Antibody substitutions against a bacterial DUF1330 protein

The target is a bacterial protein containing a DUF1330 domain. The site considered here is a helical stretch near its N-terminus, together with neighboring loops and strands.

Target sequence: MSVYCIGRLTIRDPSWLEEYGPPTQDLVEKHGGRYLVRGGAMEQREGEGPLPDSMVMLEFPTKEQAIAWHEDPDYAPLRALRDSGSSLDFVLVEGTD

The binder is an antibody Fv, numbered sequentially along each chain, with this starting sequence: VH: QVQLVQSGAEVKKPGSSVKVSCKASGGGVFDPFTSWVRQAPGQGLEWMGWIGRFFSFTNYAQKFQGRVIITADESSNTAYMELNSLKSEDTAVYYCAKRNEKESKRKKEPLKPDDYIWGQGTMVTVSS VL: DIVLTQTPLSLPVSLGDQASISCRSSQSLLDDDGLNNFHWYLQKPGQSPKLLIYKVSNRASGVPDRFSGSGSGTDFTLKISRVEAEDLGVYFCSQDTEFGILTFGAGTKLELK

Structure prediction before any mutation:
């Protein structure tokens, strides 16, 4: 069952991006995942709420792999780095067969 | 070796827009970011903004906020700068510039000269 | 916002003179590793800026040893021990301490008397 991680990212300070991006992509790939969306252009078609600064979407082959990535000890310092300059609303959603 | 090649000179009327392209070769246009800088005749260099690879995040100088749009296309390895509502004061040479990943703020070794790469410049003339 | 202030804005010289250009930053350019993210560029007429000195004192490839840079924190100096005709042009100081944000001095025009 594919699992999707969907994030709404608000960036207060972009100074963390260079140090966060490449190692995070490596860790996602280590756990069998990939980015499907990484800051693609957004167009609001319905709704009146504010858009985030960026949207992200990850795909993992299994829920176990997504959780293993998220709980990887090597990710913890990167998550702290991201949090130093941004806020993320991040959910894990099971795909449909 | 990384090279940046920009689109050709343009002549524009006040109130119109211009979009300048910057194609990278020998490396990624995103890695880690592409900046845009302009220089009016006889004047200094003025940073306009940048675009980064991760999350396609842009950061614009306050002077240009609301008039500049910086984008990039990974498939063509090309960055773009669009400046809207042109005025005669926008007559300038527009440059793209980038640094390689090893120029991160954590690097302790002296940087190599080819870690600072500039495009050849694009003259944009705004006249009635 | 970091502001770089260059002095002088115009520097008339004779060939063979020593030349000195100063640049002052409104904020310290030292990073956490004790390195200054401060650079010098030379722009000749009709050309894009070319890196001359990086990280205060390191000459870019092909730059003659008559060019030297010094300074730390907020005060930086470029010196040319013996000015040659090929050295004429506009010198810019620059910093990129914050990720992706470039700041330039107003420039110093090195020109013949």
């Amino acid at each position: 069952m594919s699992v999707y991680c969907i994030g709404r990212l608000t960036i207060r300070d972009p100074s963390w991006l260079e140090e966060y991006g490449p190692p995070t992509q490596d860790l996602v790939e280590k756990h069998g995942g990939r980015y499907l969306v990484r800051g693609g252009a957004m167009e609001q078609r319905e709704g009146e709420g504010p858009l985030p600064d960026s949207m992200v979407m990850l795909e993992f082959p299994t829920k176990e792999q997504a959780i293993a990535w998220h709980e990887d000890p090597d990710y913890a310092p990167l998550r702290a780095l991201r949090d130093s300059g941004s806020s993320l609303d991040f959910v894990l959603v099971e795909g449909t067969d | 070796q990384v090279q940046l090649v920009q689109s050709g000179a343009e002549v524009k009327k006040p109130g119109s827009s211009v979009k300048v392209s910057c194609k990278a070769s020998g490396g990624g246009v995103f890695d880690p970011f592409t900046s845009w800088v302009r220089q009016a005749p006889g004047q200094g260099l003025e940073w306009m903004g940048w675009i980064g690879r991760f999350f396609s995040f842009t950061n614009y100088a306050q002077k240009f906020q609301g008039r500049v749009i910086i984008t990039a296309d990974e498939s063509s390895n090309t960055a773009y700068m669009e400046l809207n509502s042109l005025k005669s004061e926008d007559t300038a040479v527009y440059y793209c510039a980038k640094r390689n990943e090893k120029e991160s703020k954590r690097k302790k070794e002296p940087l190599k000269p080819d870690d600072y790469i500039w495009g050849q410049g694009t003259m944009v003339t705004v006249s009635s | 916002d970091i502001v770089l202030t260059q002095t002088p804005l115009s520097l008339p010289v004779s060939l063979g003179d020593q030349a000195s250009i100063s640049c002052r930053s409104s904020q310290s350019l030292l990073d956490d590793d004790g390195l200054n993210n401060f650079h010098w560029y030379l722009q000749k007429p009709g050309q894009s800026p070319k890196l001359l000195i990086y990280k205060v004192s390191n000459r870019a490839s092909g730059v003659p040893d008559r060019f030297s840079g010094s300074g730390s924190g907020t005060d930086f100096t470029l010196k040319i021990s013996r000015v040659e005709a090929e050295d004429l042009g506009v010198y810019f100081c620059s910093q990129d301490t914050e990720f992706g944000i470039l700041t330039f001095g107003a420039g110093t025009k090195l020109e013949l008397k």

Nothing here has been measured: the structures and the effects on binding are all computed predictions.

In the starting design, CDR-H2 makes most of the contact. Heavy Phe54 lies against target Gly21, Pro22, Gln25 and Arg38. Heavy Phe55 sits among target Leu9, Trp16, Leu17, Tyr20, Arg38 and Val56, while heavy Phe57 covers target Ile11, Pro14 and Leu17. Around them, heavy Trp50 meets target Pro14, heavy Ser56 meets target Gly39, heavy Pro32 rests on target Glu18, and heavy Arg106 forms a salt bridge with target Glu19. Each variant is made from, and compared with, the best design so far, called the parent.

1. The takeaway for heavy D31S is that predicted binding holds steady. This CDR-H1 position makes no lasting target contact as either aspartate or serine, so the charge appears to matter little in this setting. The pose shifts and heavy Phe55 loses a backbone hydrogen bond to target Ser54, with no evident net cost. The substitution is not kept.

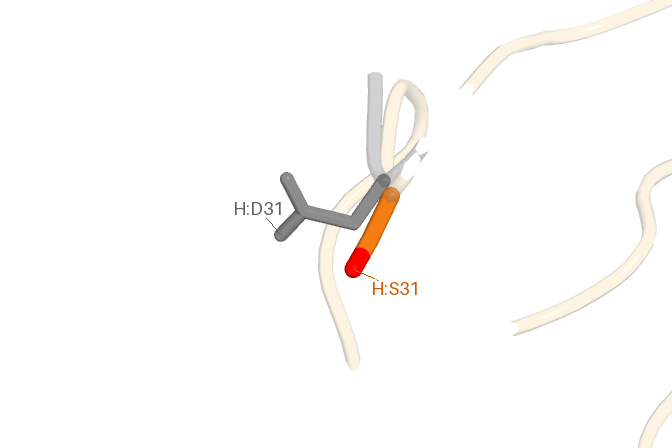
Heavy D31S, with the old side chain gray and the new one orange; target residues, blue in the close-ups, are too distant to appear here. Each close-up shows one of several predicted models, with close polar atoms joined by dashes; some don't hold up in repeat predictions, and the text doesn't count them.

2. The light E98Q variant is expected to bind the target about as well as the parent. Neither the glutamate nor its neutral amide counterpart keeps in touch with the target from this CDR-L3 position, which fits the outcome even though the pose moves. The parent stays.

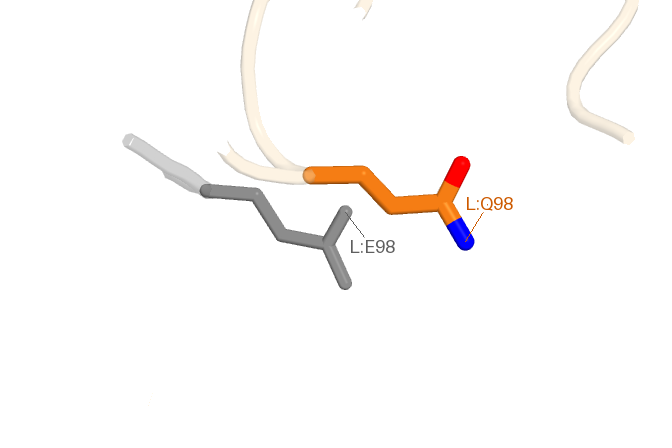
Light E98Q, with no target residue near enough to draw.

3. Heavy E103Y, compared with the parent, is predicted to preserve affinity. The CDR-H3 glutamate only grazes target Glu18, whereas the tyrosine makes a backbone hydrogen bond to it, and light Phe99 comes to rest on target Ser15. These added contacts bring no clear benefit, and the substitution is left behind.

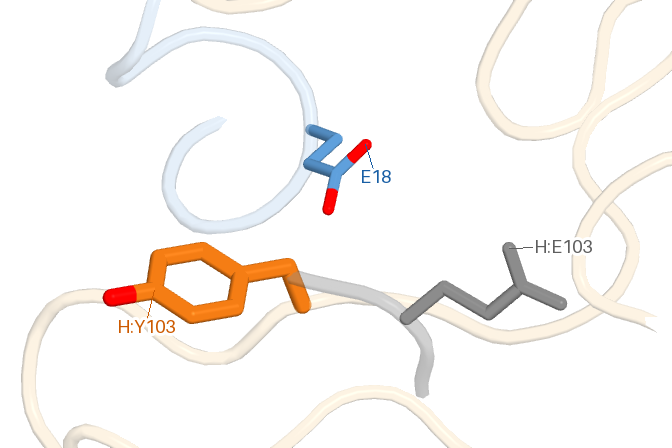
Heavy E103Y beside target Glu18.

4. With heavy F55Y, modelled binding drops. The CDR-H2 phenylalanine occupies a largely nonpolar patch that includes target Leu9, Leu17, Tyr20 and Val56. The tyrosine variant cannot be placed reliably, so its contacts are unknown. A plausible inference is that the added hydroxyl is costly to bury or has too little room. Phenylalanine stays.

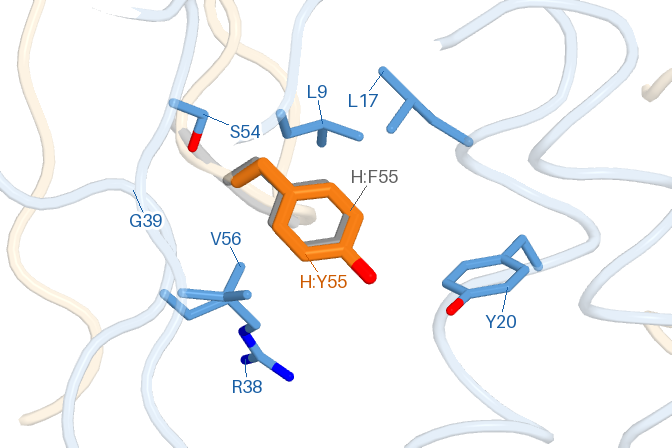
Heavy F55Y among target Leu9, Leu17, Tyr20, Arg38 and Val56.

5. For heavy F54Q, the prediction is that binding deteriorates. The parent's CDR-H2 ring lies across target Gly21, Pro22 and Gln25 on the helix and reaches target Arg38. Glycine leaves an open spot on a helix that a flat ring can cover, and a flexible, polar glutamine probably covers it poorly. There is no dependable pose to confirm this, and the variant is dropped.

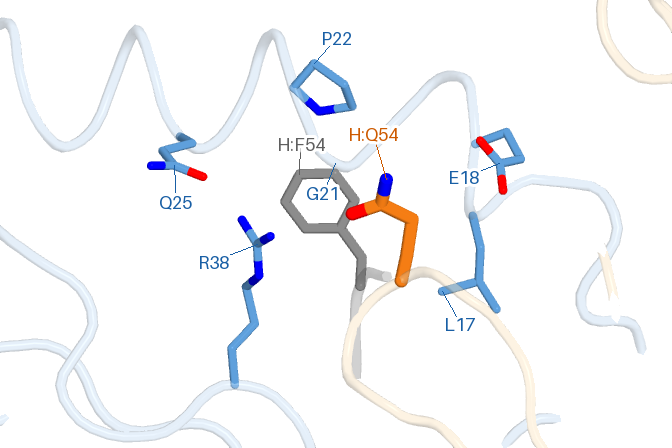
Heavy F54Q with target Gly21, Pro22, Gln25 and Arg38.

6. The heavy S104D variant is computed to bind about the same as the parent. The CDR-H3 serine brushes target Glu18, so an aspartate could bring like charges together, yet no penalty emerges. The variant's pose is uncertain, which leaves open where the new charge goes. It is not adopted.

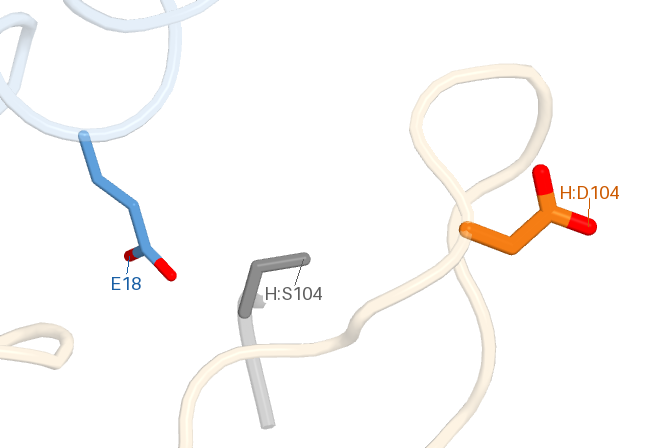
Heavy S104D, laid onto the parent's pose, near target Glu18.

7. Heavy F33V, R53Q, S56N and K108G, taken together against the parent, are predicted to enhance affinity greatly. In CDR-H1, heavy Val33 sits against target Glu18, where the larger phenylalanine had no stable contact. In CDR-H2, heavy Gln53 skims target Arg38 as the arginine did, and heavy Asn56 keeps the contact with target Gly39. Heavy position 108 in CDR-H3 stays off the target. Light Phe99 gains target Ser15, while heavy Phe55 gives up target Leu9 and its backbone hydrogen bond to target Ser54. A closer fit at target Glu18 and less positive charge beside target Arg38 may both help, but no substitution is tested alone. All four are carried forward as the new parent.

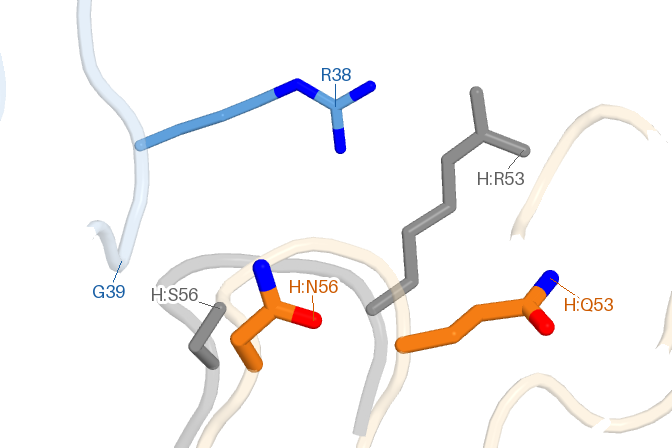
Heavy S56N and R53Q with target Arg38 and Gly39.

8. Given heavy D31G, F54R, F57G and R106F, predicted binding falls sharply, and no reliable pose emerges. In the parent, heavy Phe54 spans the helix and target Tyr35 and Arg38, heavy Phe57 covers target Ile11, Pro14 and Leu17, and heavy Arg106 pairs with target Glu19. Losing these side chains, and perhaps setting one arginine against another, likely outweighs any relief from removing heavy Asp31, which now lies close to the like-charged target Glu18. The set is discarded.

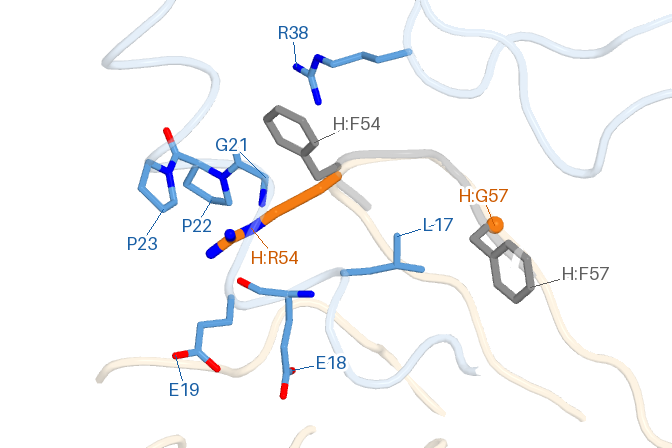
Heavy F54R and F57G, laid onto the parent's pose, with target Leu17, Glu18, Gly21, Pro22 and Arg38.

9. The result for heavy D31G, F54W, F57V and K102L is that computed binding deteriorates. In a shifted pose, heavy Trp54 keeps most of the phenylalanine's contacts, trading target Tyr35 for Leu17. Heavy Val57 retains target Ile11 but loses Pro14 and Leu17 and meets target Asp53 instead. Heavy Gly31 only grazes target Glu18, and heavy Leu102 in CDR-H3 loses the lysine's faint contact with it. Poorer coverage of nonpolar surface by the small valine is one possible cause, though it is not isolated. The parent stands.

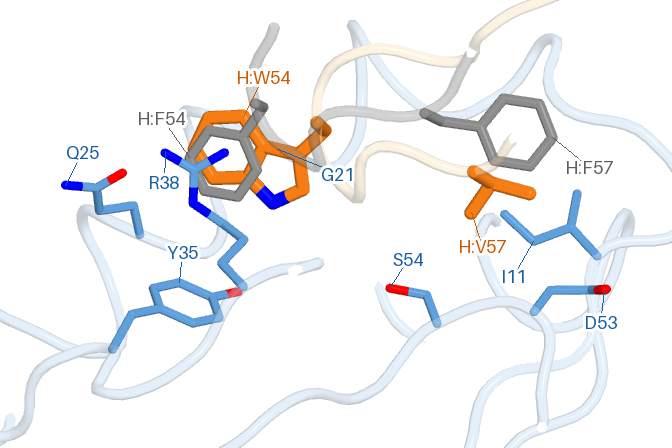
Heavy F54W and F57V with target Ile11, Gly21, Gln25, Tyr35, Arg38 and Asp53.

10. The variant with heavy D31S and Q53M plus light D96I and F99Y is expected to bind far worse. Heavy Ser31 replaces a like-charge approach to target Glu18 with a hydrogen bond, which looks favorable. Heavy Met53 still only skims target Arg38, and light position 96 in CDR-L3 remains out of contact. Light Tyr99 lies on target Asp13 and Pro14 rather than Ser15 and Glu18, and heavy Phe54 loses target Pro22. These rearrangements may contribute, but the contacts do not clearly explain so large a loss. The variant is set aside.

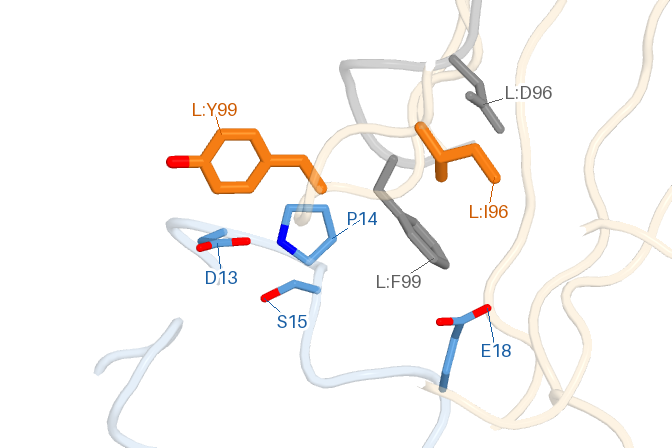
Light F99Y and D96I with target Asp13, Pro14, Ser15 and Glu18.

11. Light G100L, relative to the parent, is predicted to reduce affinity. The leucine reaches target Ser15 and Glu18 from a CDR-L3 position that had no steady contact. Other contacts appear too, but light Phe99 trades target Ser15 for Asp13, and heavy Phe54 loses target Pro22. The added bulk may displace its neighbors, or the loop may need glycine's backbone freedom. Glycine is retained.

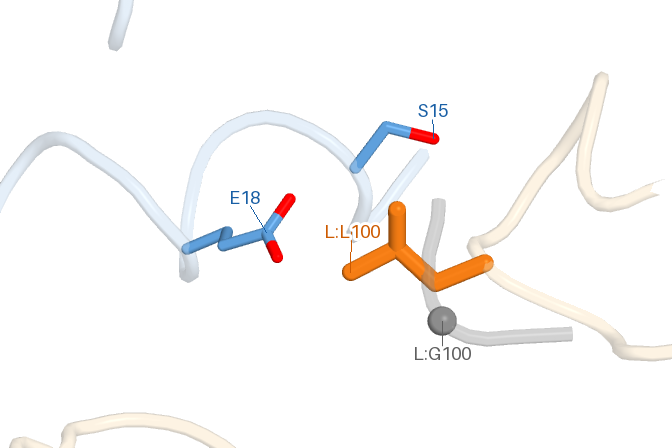
Light G100L with target Ser15 and Glu18.

12. With heavy P32S, F54M and F57L plus light F99E, modelled binding drops steeply. The pose shifts, and although heavy Ser32 in CDR-H1 stays on target Glu18, heavy Met54 loses target Pro22 and Gln25, and heavy Leu57 exchanges target Pro14 for Asp53. Light Glu99 gives up the ring's packing on target Ser15 and Glu18 and merely brushes target Arg12, Asp13 and Pro14. Removing three aromatic rings while adding an acid near an acidic surface probably costs the design, in unknown shares. The parent is unchanged.

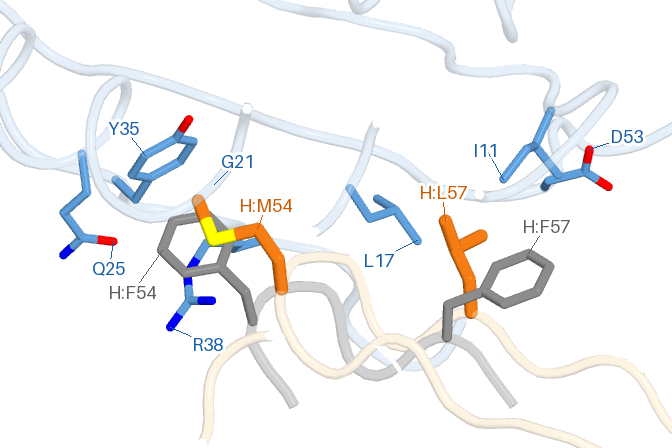
Heavy F54M and F57L with target Ile11, Leu17, Gly21, Tyr35, Arg38 and Asp53.

13. The takeaway for heavy D115K is that predicted binding weakens. Neither side chain holds a target contact from this CDR-H3 position, so the interface offers no explanation. The charge reversal might act indirectly, through the shape of the loop. Aspartate stays.

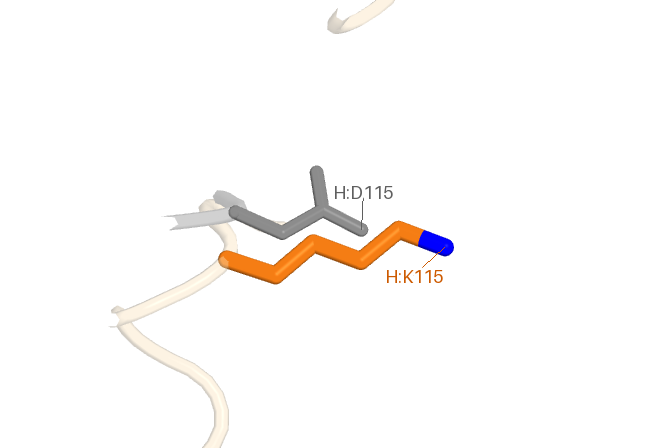
Heavy D115K, with no target residue close enough to show.

14. The variant with heavy F55N, N56T and R106D plus light F99L is computed to bind much worse. It has no trustworthy pose, so any reasoning rests on the parent. There, heavy Phe55 fills the patch around target Leu17, Tyr20 and Val56, which a polar asparagine would likely suit poorly, and an aspartate replacing heavy Arg106 could repel target Glu19. The contacts of heavy Asn56 with target Gly39 and of light Phe99 with target Ser15 and Glu18 are also at risk. The set is not kept.

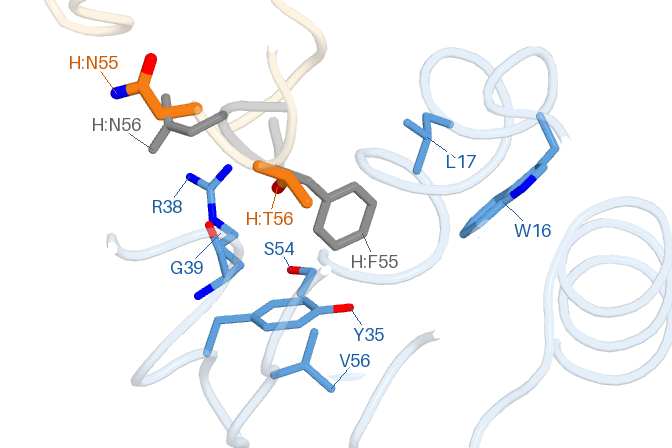
Heavy F55N and N56T, laid onto the parent's pose, with target Trp16, Leu17, Arg38, Gly39 and Val56.

15. Heavy G52D, compared with the parent, is predicted to enhance affinity. The CDR-H2 glycine has no steady contact, and the aspartate only grazes target Leu17 and Glu18, but the pose shifts. Heavy Asp31 and Arg99 now press against target Glu18, and heavy Pro32 against target Pro22. In exchange, heavy Phe54 loses target Pro22, heavy Phe55 loses target Arg38, and light Phe99 loses target Ser15. An acid beside a glutamate is an unlikely direct benefit, so the gain probably comes from reseating the antibody. This variant becomes the parent.

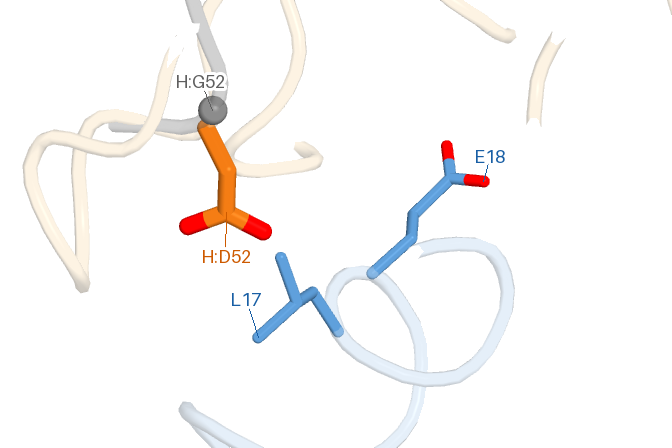
Heavy G52D with target Leu17 and Glu18.

16. Given heavy D31S on this parent, predicted binding rises. The aspartate presses against the like-charged target Glu18, whereas serine keeps the packing and forms a hydrogen bond. Heavy Phe54 regains target Pro22, heavy Pro110 meets target Leu78, and heavy Leu111 forms a backbone-to-backbone hydrogen bond with target Glu19. The same substitution is neutral in variant 1, where the position is out of contact, so its value seems to depend on there being a repulsion to relieve. In variant 10, the accompanying substitutions may mask such a benefit. The serine is carried forward.

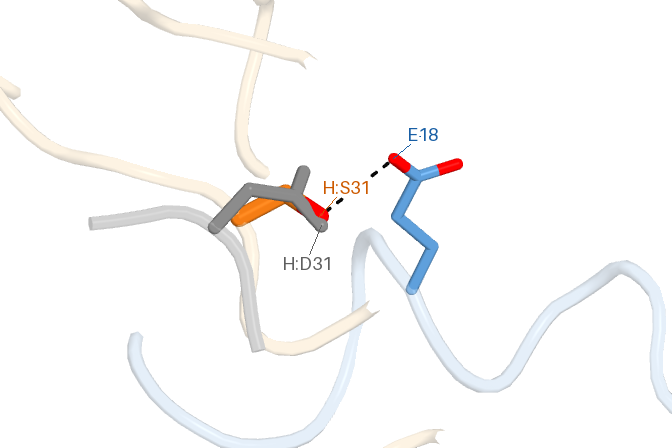
Heavy D31S beside target Glu18.

17. For heavy R99I, the prediction is that binding deteriorates. The CDR-H3 arginine lies along target Glu18 and forms a salt bridge with it, while the short, uncharged isoleucine hardly reaches it. The contacts that heavy Phe54, Pro110 and Leu111 gained in variant 16 also vanish, suggesting that the charge pair helps hold the wider interface in place. Arginine stays.

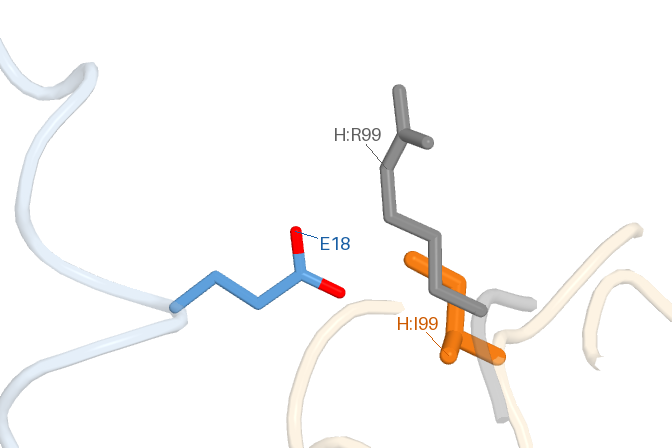
Heavy R99I beside target Glu18.

The best design overall is variant 16, which has a confidently modelled interface and is predicted to bind far better than the start. It carries heavy D31S, F33V, G52D, R53Q, S56N and K108G, with the light chain unchanged.

Final sequence: VH: QVQLVQSGAEVKKPGSSVKVSCKASGGGVFSPVTSWVRQAPGQGLEWMGWIDQFFNFTNYAQKFQGRVIITADESSNTAYMELNSLKSEDTAVYYCAKRNEKESKRKGEPLKPDDYIWGQGTMVTVSS VL: DIVLTQTPLSLPVSLGDQASISCRSSQSLLDDDGLNNFHWYLQKPGQSPKLLIYKVSNRASGVPDRFSGSGSGTDFTLKISRVEAEDLGVYFCSQDTEFGILTFGAGTKLELK

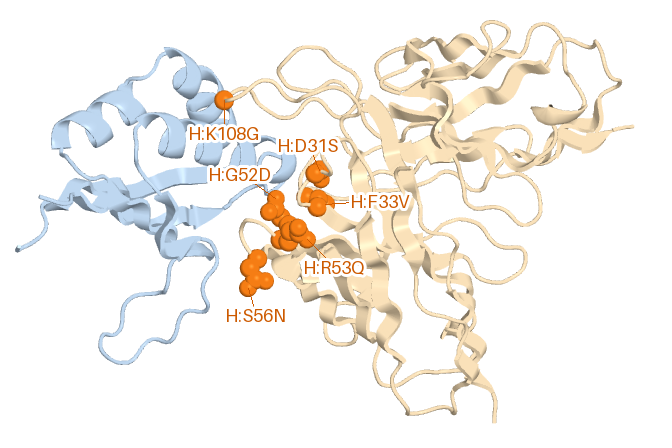
The whole final complex, with the target pale blue, the binder pale orange and the side chains that differ from the start as orange spheres.

The predictions favor an aromatic CDR-H2 against this target. Heavy Phe54 spans target Gly21, Pro22, Gln25, Tyr35 and Arg38, heavy Phe55 covers target Leu17, Tyr20 and Gly21, and heavy Phe57 and Trp50 share target Pro14 and Leu17. Single substitutions support phenylalanine at heavy 54 and 55, while the case at heavy 57 rests on combined changes.

Around target Glu18, they favor a positive partner at heavy 99 and a small, neutral hydrogen-bonding residue at heavy 31, in the pose that comes with heavy Asp52. Heavy Val33, Gln53, Asn56 and Gly108 are supported only as a group. At the rim, heavy Glu74 in the framework pairs with target Arg38, heavy Pro110 and Leu111 reach target Leu78 and Glu19, and light Phe99 and Gly100 make backbone hydrogen bonds to the target loop carrying Asp13 and Ser15.

The predictions disfavor more polar replacements for heavy Phe54 and Phe55, a leucine at light 100, a charge reversal at heavy 115, and either pressing an acid against target Glu18 or removing its arginine partner.